Designing a nanobody against a Leuconostoc oxidase family protein

The target is a pyridoxamine 5'-phosphate oxidase family protein from Leuconostoc, possibly a single domain of it. The site combines strands, helices and loops, with both hydrophobic and charged side chains. Structures and outcomes alike are computed, so read every effect on binding as a prediction.

Target sequence: MLQKTLGILENVMVLSTVSESKALTTSVITFKQSRSESNVFYLVTAGDTQRVAQIRATGRAAFTTWYQAKTGQRISSNQVTATIIDDRELQHTLDKHPEIKELSDDFSHQVIIKLRVHTLIIESFRDQPRVMTFEN

Starting nanobody: QVQLVESGGGLVQAGGSLRLSCVVSGSGFSVAVLGWYRQAPGKQRELVAAINSGDITYYVDSVKGRFTISKDNAKKTVYLQMNSLKPEDTADYFCNLLFFRDGLRDVWGQGTQVTVSS

Predicted structure:
């Protein structure tokens, strides 16, 4: 039962971020893949959290998903550039990427985390792992 | 704000059918796990069925083959088609939207009563 339930969490990742002092933070967060850039993932969270402070300081992140029940696949990466989108850039980004609005109704105290994946690992119960690399 | 409004409950004889609807307003429909839970008097609320953004479904064993969860993305509505109803299906049925932001976030509807008479 638990394994099947975890497989239904398709739009959810475990996100890890790191401070300049190498302290790690791990969290579970819902994401939306960009409609225009397949290696870009958006997340929305409160701006006053540890993971936001860590991303502002280091730009470093890693993530993994659960194995999807239908395909038997999960994705992960530790080659990610993470950025925070807030203030002046926030509304422009929402206008350009309206899919982000599926993550929240209210951005007044929230920021967008943009994950740009450079190397993606695709793992499966059935097949050998695949590695995809992205130039930009 | 995200709001969930259920409808379609009622009184039905055993062997009958009902279709529950849950309309979602606000964000989350396209990224969350949407579910139906039920709670009989004196019992804990239990998951009945769930569906995610990719149409992957889950059913508790007691309803497999009788209940079908589905959704209409244009109407932001999730459905529970309940066939071959039994008296033990009698409960309040609740729609749920599950996502993660700053921890686990559940949004619940107010529920709709299903009563199955013998």
């Amino acid at each position: 039962m638990l394994q099947k339930t975890l497989g239904i969490l398709e739009n959810v990742m475990v996100l890890s971020t790191v401070s300049e002092s190498k302290a790690l933070t791990t969290s579970v967060i819902t994401f939306k893949q960009s409609r225009s850039e397949s290696n870009v993932f958006y997340l929305v969270t409160a701006g006053d959290t540890q993971r936001v402070a860590q991303i502002r300081a280091t730009g470093r992140a890693a993530f993994t998903t659960w194995y999807q029940a239908k395909t038997g696949q999960r994705i992960s990466s530790n080659q990610v550039t993470a950025t925070i989108i807030d203030d002046r850039e926030l509304q422009h980004t929402l206008d350009k990427h309206p899919e982000i609005k599926e993550l929240s109704d209210d951005f007044s105290h929230q920021v967008i985390i943009k994950l740009r994946v450079h190397t993606l690992i695709i793992e499966s119960f059935r097949d050998q792992p695949r590695v995809m690399t992205f130039e930009n | 704000q995200v709001q969930l409004v259920e409808s379609g409950g009622g009184l039905v004889q055993a062997g009958g059918s009902l279709r529950l609807s849950c309309v979602v307003s606000g964000s989350g429909f396209s990224v969350a796990v949407l579910g139906w839970y039920r709670q009989a008097p004196g019992k804990q609320r239990e998951l009945v069925a769930a569906i995610n953004s990719g149409d992957i479904t889950y059913y508790v064993d007691s309803v497999k083959g009788r209940f079908t969860i589905s959704k209409d993305n244009a109407k932001k509505t999730v459905y529970l088609q309940m066939n071959s109803l039994k008296p033990e299906d009698t409960a309040d049925y609740f729609c749920n939207l599950l996502f993660f932001r700053d921890g686990l976030r559940d949004v619940w509807g107010q529920g709709t009563q299903v009563t199955v008479s013998s």

Numbering runs sequentially along each chain, without an antibody scheme. The binder's CDR1 loop starts mainly against target E102 to D105, CDR2 near target I8 to N11, and CDR3 on the strands around target T30 and V44. Every mutation is in the binder, and each step builds on the best design so far.

1. What happens with V31->I in CDR1, N52->D in CDR2, and R101->S and D102->S in CDR3? Prediction: The variant ranks far lower, with no reliable placement on the target. The mutations remove binder D102's salt bridge to target R51 and put an acid beside target E10. Either could hurt, but their effects cannot be separated.

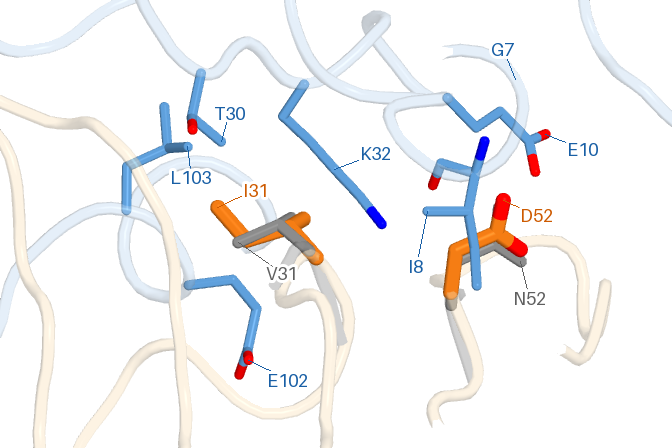
V31->I and N52->D laid onto the earlier pose near target I8, E10 and T30, with old side chains gray, new ones orange and target residues blue. Dashes in these pictures mark polar contacts in a single prediction; only those that persist from model to model count as bonds in the text.

2. How does V33->N in CDR1 fare? Prediction: Binding becomes far less likely, by the model. Valine rests against target I8, whereas the asparagine variant finds no convincing pose. A polar amide probably suits this hydrophobic spot poorly.

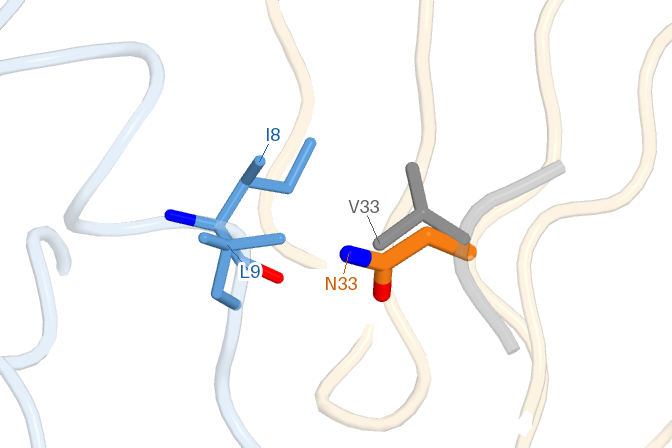
V33->N laid onto the earlier pose, beside target I8 and L9.

3. What does S27->W do in CDR1? Prediction: The rank is essentially unchanged, and serine stays. Tryptophan lies along target E102 to D105 but loses serine's backbone hydrogen bond to D105. The broader contact may just offset that loss.

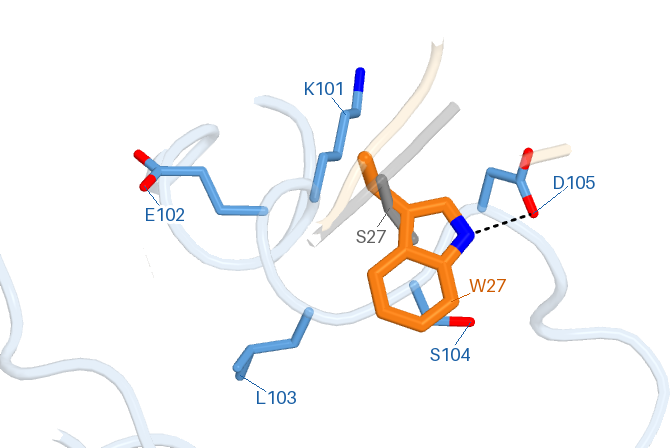
S27->W with target K101 to D105.

4. What about S30->F in CDR1 with N52->D, I56->D and T57->Q in CDR2? Prediction: Together they are predicted to destabilize the complex greatly, and no dependable pose emerges. Binder S30 can no longer hydrogen-bond to target E102, and an acid replaces the isoleucine lying against target A69 and K70. Both new aspartates might also repel target E10.

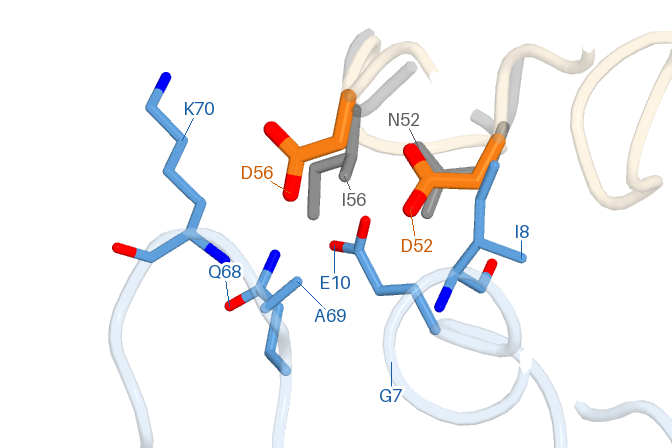
I56->D and N52->D laid onto the earlier pose, near target E10, A69 and K70.

5. Where does G26->N in CDR1 leave us? Prediction: It ranks lower. Glycine only grazes target D105, yet the variant's placement is uncertain. Contacts do not explain this, though the loop may need glycine's flexibility.

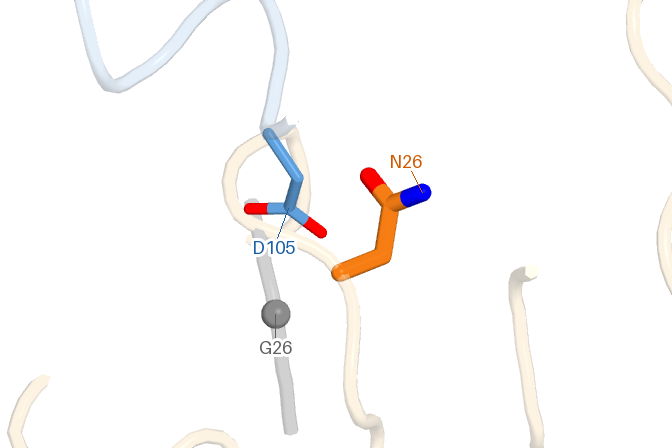
G26->N beside target D105.

6. And V33->I in CDR1? Prediction: This design is more likely to bind, by the model, and becomes the best design so far. The side chain's contact shifts from target I8 to L9, and binder S27 gains a hydrogen bond to the target's D105 backbone. Alongside step 2, this suggests a hydrophobic patch with room for an extra carbon.

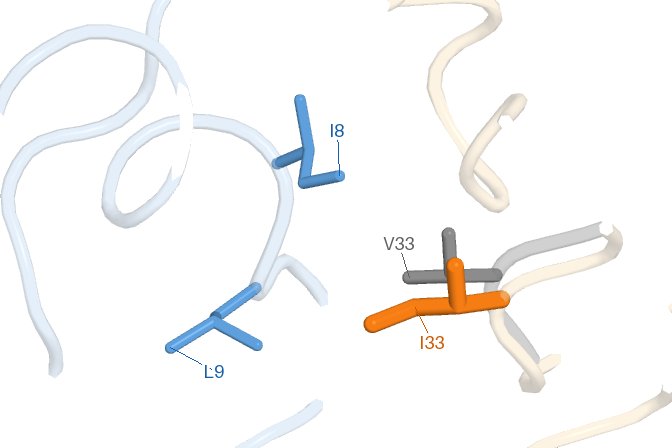
V33->I beside target I8 and L9.

7. What follows from S27->R, G28->V and S30->A in CDR1 with I56->T in CDR2? Prediction: The design ranks higher, and all four are carried forward. Binder R27 hydrogen-bonds to the backbone of target K101 and S104. Binder V28 trades glycine's backbone bond with target E102 for one with D105 and rests on S104. Binder A30 touches target E102 without serine's hydrogen bond, while binder T56 exchanges isoleucine's packing for a hydrogen bond to target E10. Binder V31 also gains a backbone bond to target N11. This step alone cannot apportion the credit.

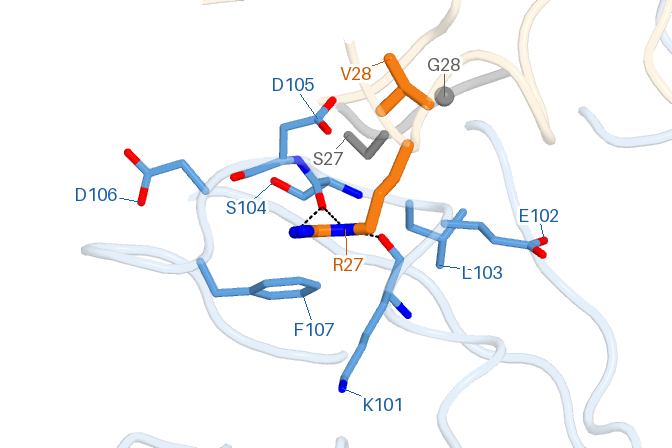
S27->R and G28->V along target K101 to F107.

8. How about A30->H in CDR1, T56->N in CDR2, and F99->Q and R101->L in CDR3? Prediction: The rank falls sharply. Binder H30 and N56 retain their predecessors' partners, and binder Q99 gains contacts with target T30 and L103. Leucine, however, loses arginine's contacts with target V44, Q110 and S104, a plausible but unisolated cause.

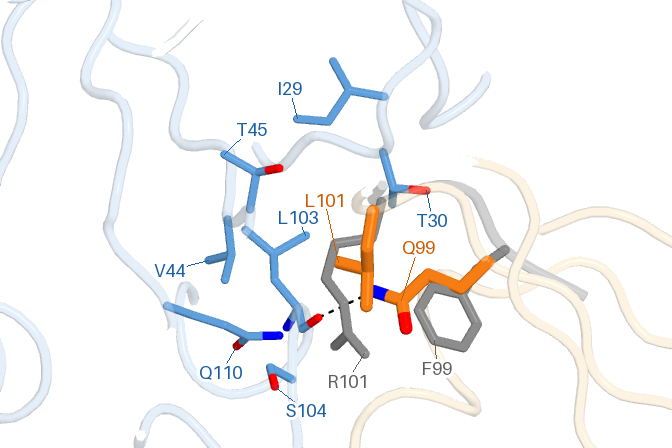
R101->L and F99->Q near target T30, V44, S104 and Q110.

9. What is the effect of R27->L in CDR1? Prediction: It is predicted to destabilize the complex severely. Leucine lies against target K101 and E102 but makes none of arginine's hydrogen bonds. Binder V28 and V31 lose backbone bonds too, suggesting that arginine helps seat the whole loop.

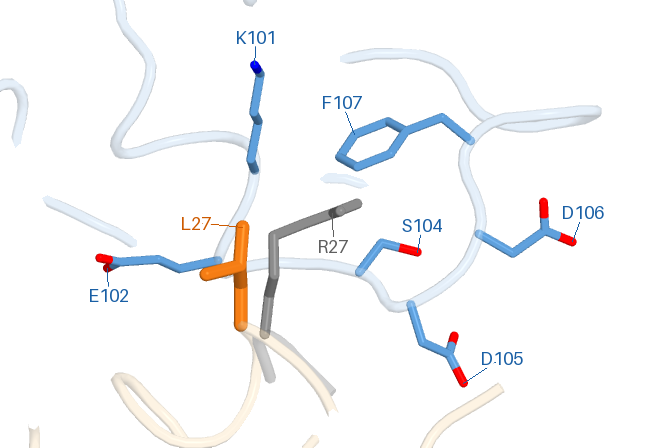
R27->L near target K101, E102, S104 and D105.

10. What comes of R101->Y in CDR3? Prediction: The model finds binding less likely. Tyrosine fits against target V44 to A46 and hydrogen-bonds to Q110, but the bonds to target R51 and S104 disappear. Binder D102 also loses contacts with target T45 and A46, so the ring may crowd its neighbour.

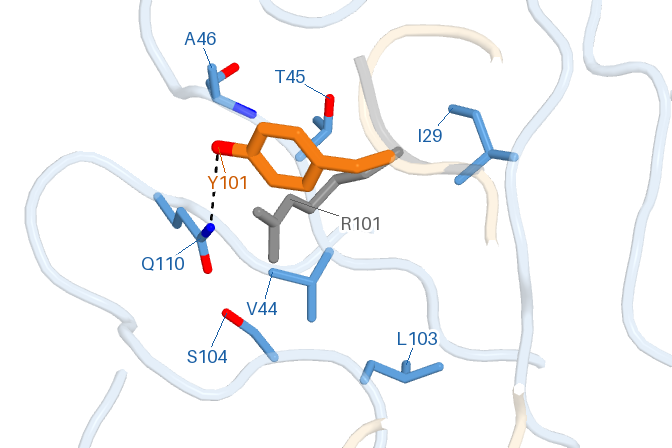
R101->Y among target V44, T45, A46, S104 and Q110.

11. Where does R27->M in CDR1 land? Prediction: This variant ranks lower. Methionine keeps the backbone hydrogen bond to target D105, which may explain a smaller drop than leucine's. It lacks arginine's polar tip, however, and the bonds to target K101 and S104 are gone.

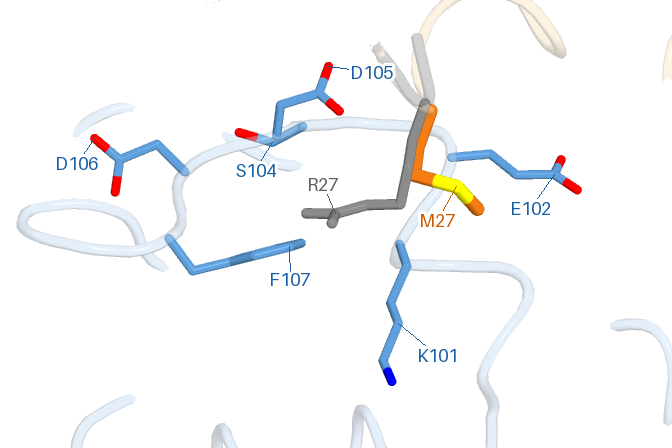
R27->M near target K101, E102, S104 and D105.

12. What happens with N52->K and Y58->S in CDR2 plus F100->L and R101->S in CDR3? Prediction: Binding is much less likely, by the model. Lysine forms a salt bridge with target E10 but gives up asparagine's hold on I8, and binder S58 loses tyrosine's faint contacts. Binder L100 misses target I29, while binder S101 keeps only a backbone bond to target R51. The new charge pair apparently cannot cover these losses.

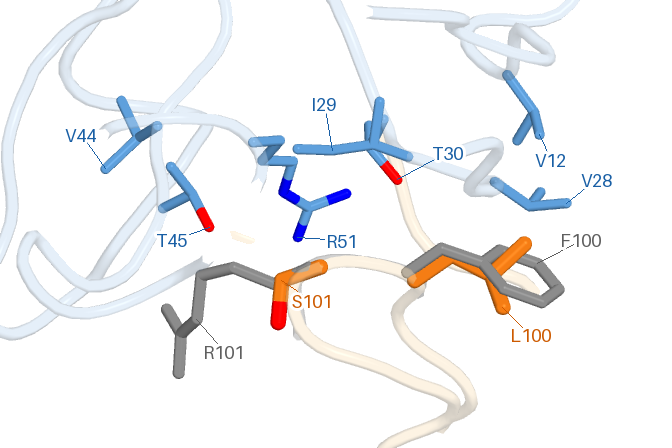
F100->L and R101->S near target V12, I29, V44 and R51.

13. How do N52->Y and G54->D in CDR2 fare with F100->W and D102->L in CDR3? Prediction: They rank far lower, without a trustworthy pose. Larger side chains replace those fitted against target I8, I29 and K70, and leucine cannot form a salt bridge with target R51. Crowding or lost charge pairing could be responsible.

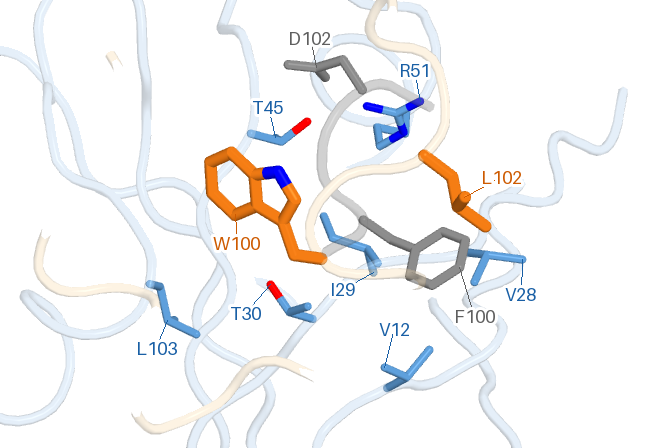
F100->W and D102->L near target V12, I29, T45 and R51.

14. What about V31->I and I33->V in CDR1 with N52->D and T56->S in CDR2? Prediction: The set is predicted to destabilize the complex strongly, leaving its arrangement unclear. The changes look conservative, but they undo step 6 and make an acid of the asparagine that bonds to target I8 and E10. Repulsion from E10 is possible, though N52->D is never tested alone.

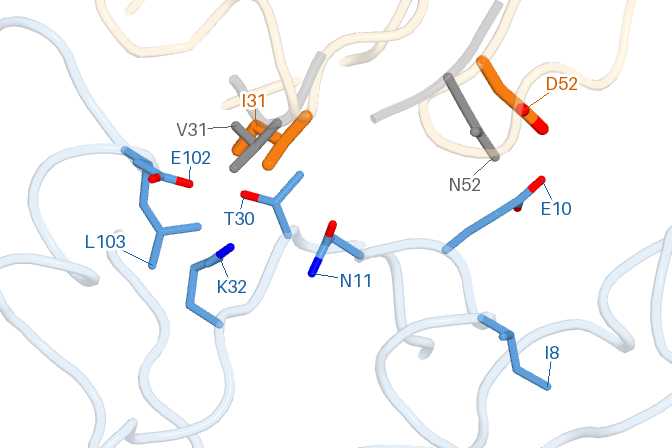
V31->I and N52->D near target I8, E10, T30 and L103.

15. What does F100->L in CDR3 do by itself? Prediction: It ranks far lower. Leucine preserves the backbone bonds to target T30 and the packing on target V12 and V28, but no longer reaches I29. Binder V31 and T56 lose hydrogen bonds as well, so the phenyl ring probably fills space that helps position the other loops.

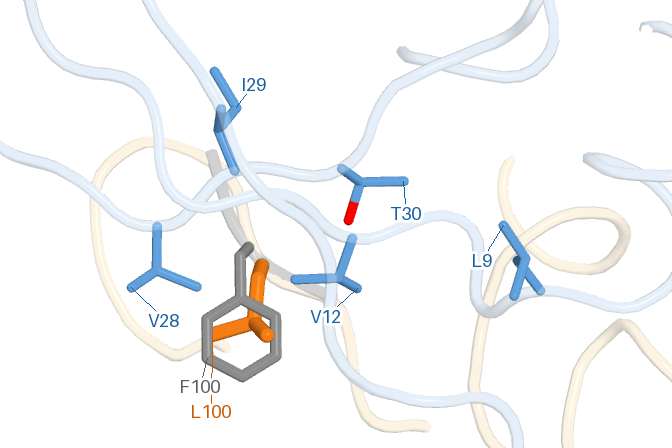
F100->L with target V12, V28, I29 and T30.

16. And S53->Y in CDR2? Prediction: By the model, the design is less likely to bind. Serine only brushes target N11, whereas tyrosine rests against N11 and K32 and hydrogen-bonds to K32. These added contacts leave the drop unexplained.

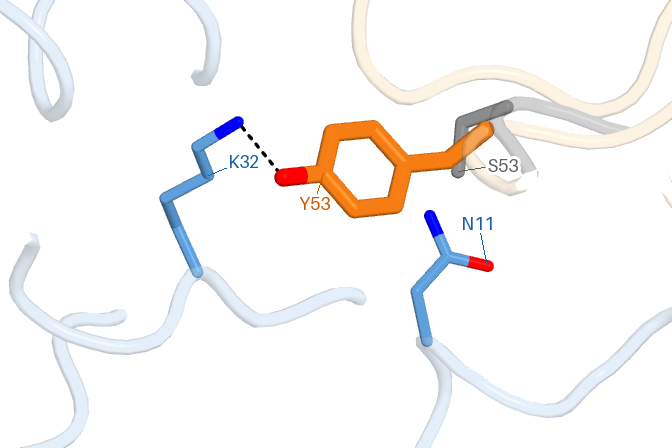
S53->Y beside target N11 and K32.

17. What follows from I51->L, N52->H and S53->G in CDR2 with R101->H in CDR3? Prediction: The variant ranks much lower. Binder H52 keeps a hydrogen bond to target E10, but binder positions 33, 51 and 52 all lose touch with target I8, and binder G53 makes only faint contact. Binder H101 lacks arginine's packing on target V44 and Q110. Losses in either region may contribute.

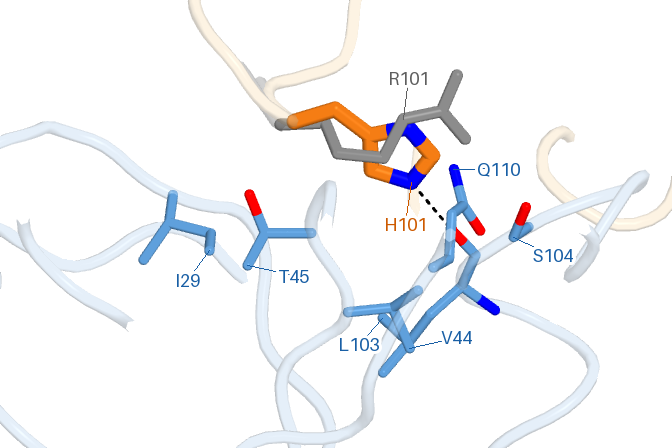
R101->H near target V44, L103, S104 and Q110.

18. What does V28->G, restoring the starting residue in CDR1, bring? Prediction: It is predicted to destabilize the complex greatly. Glycine loses valine's contacts with target S104 and D105, and binder R27 loses its bonds to target K101 and S104. Valine probably braces the loop so that arginine can reach them.

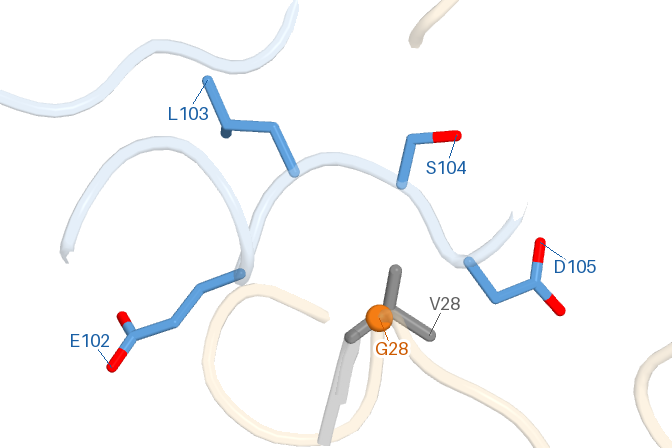
V28->G beside target E102 to D105.

The best design overall comes from step 7 and carries S27->R, G28->V, S30->A, V33->I and I56->T. It ranks far higher than the start, with moderate confidence in its predicted interface.

Final nanobody: QVQLVESGGGLVQAGGSLRLSCVVSGRVFAVAILGWYRQAPGKQRELVAAINSGDTTYYVDSVKGRFTISKDNAKKTVYLQMNSLKPEDTADYFCNLLFFRDGLRDVWGQGTQVTVSS

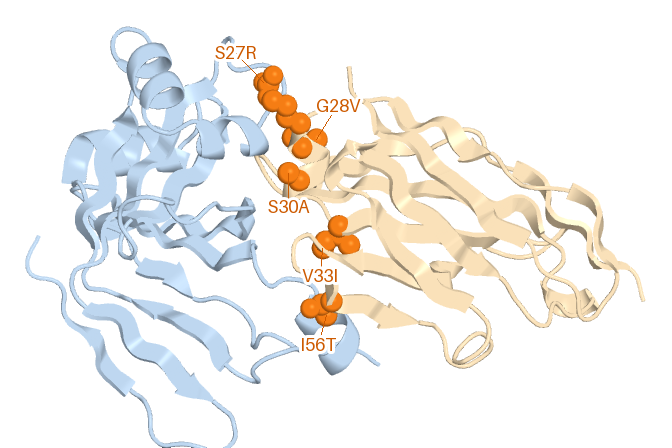
The final complex, with the target pale blue, the binder pale orange and side chains that differ from the start as orange spheres.

What does this target want from a binder? In CDR1, the predictions favor arginine at 27, supported by valine at 28, along target K101 to D105, and hydrophobic isoleucine at 33 against target I8 and L9. In CDR3, they favor phenylalanine at 100 on target V12, V28 and I29, and a long, polar arginine at 101 reaching target V44, S104 and Q110. Binder N52 and T56, bonding to target E10, and binder D102, paired with target R51, also look worth keeping, though they change only in combinations.

The predictions argue against asparagine at binder positions 26 and 33, leucine or methionine at 27, glycine beside R27 at 28, leucine at 100, tyrosine at 53 or 101 and, less certainly, an acid at 52. They favor preserving each loop's fit over simply adding contacts.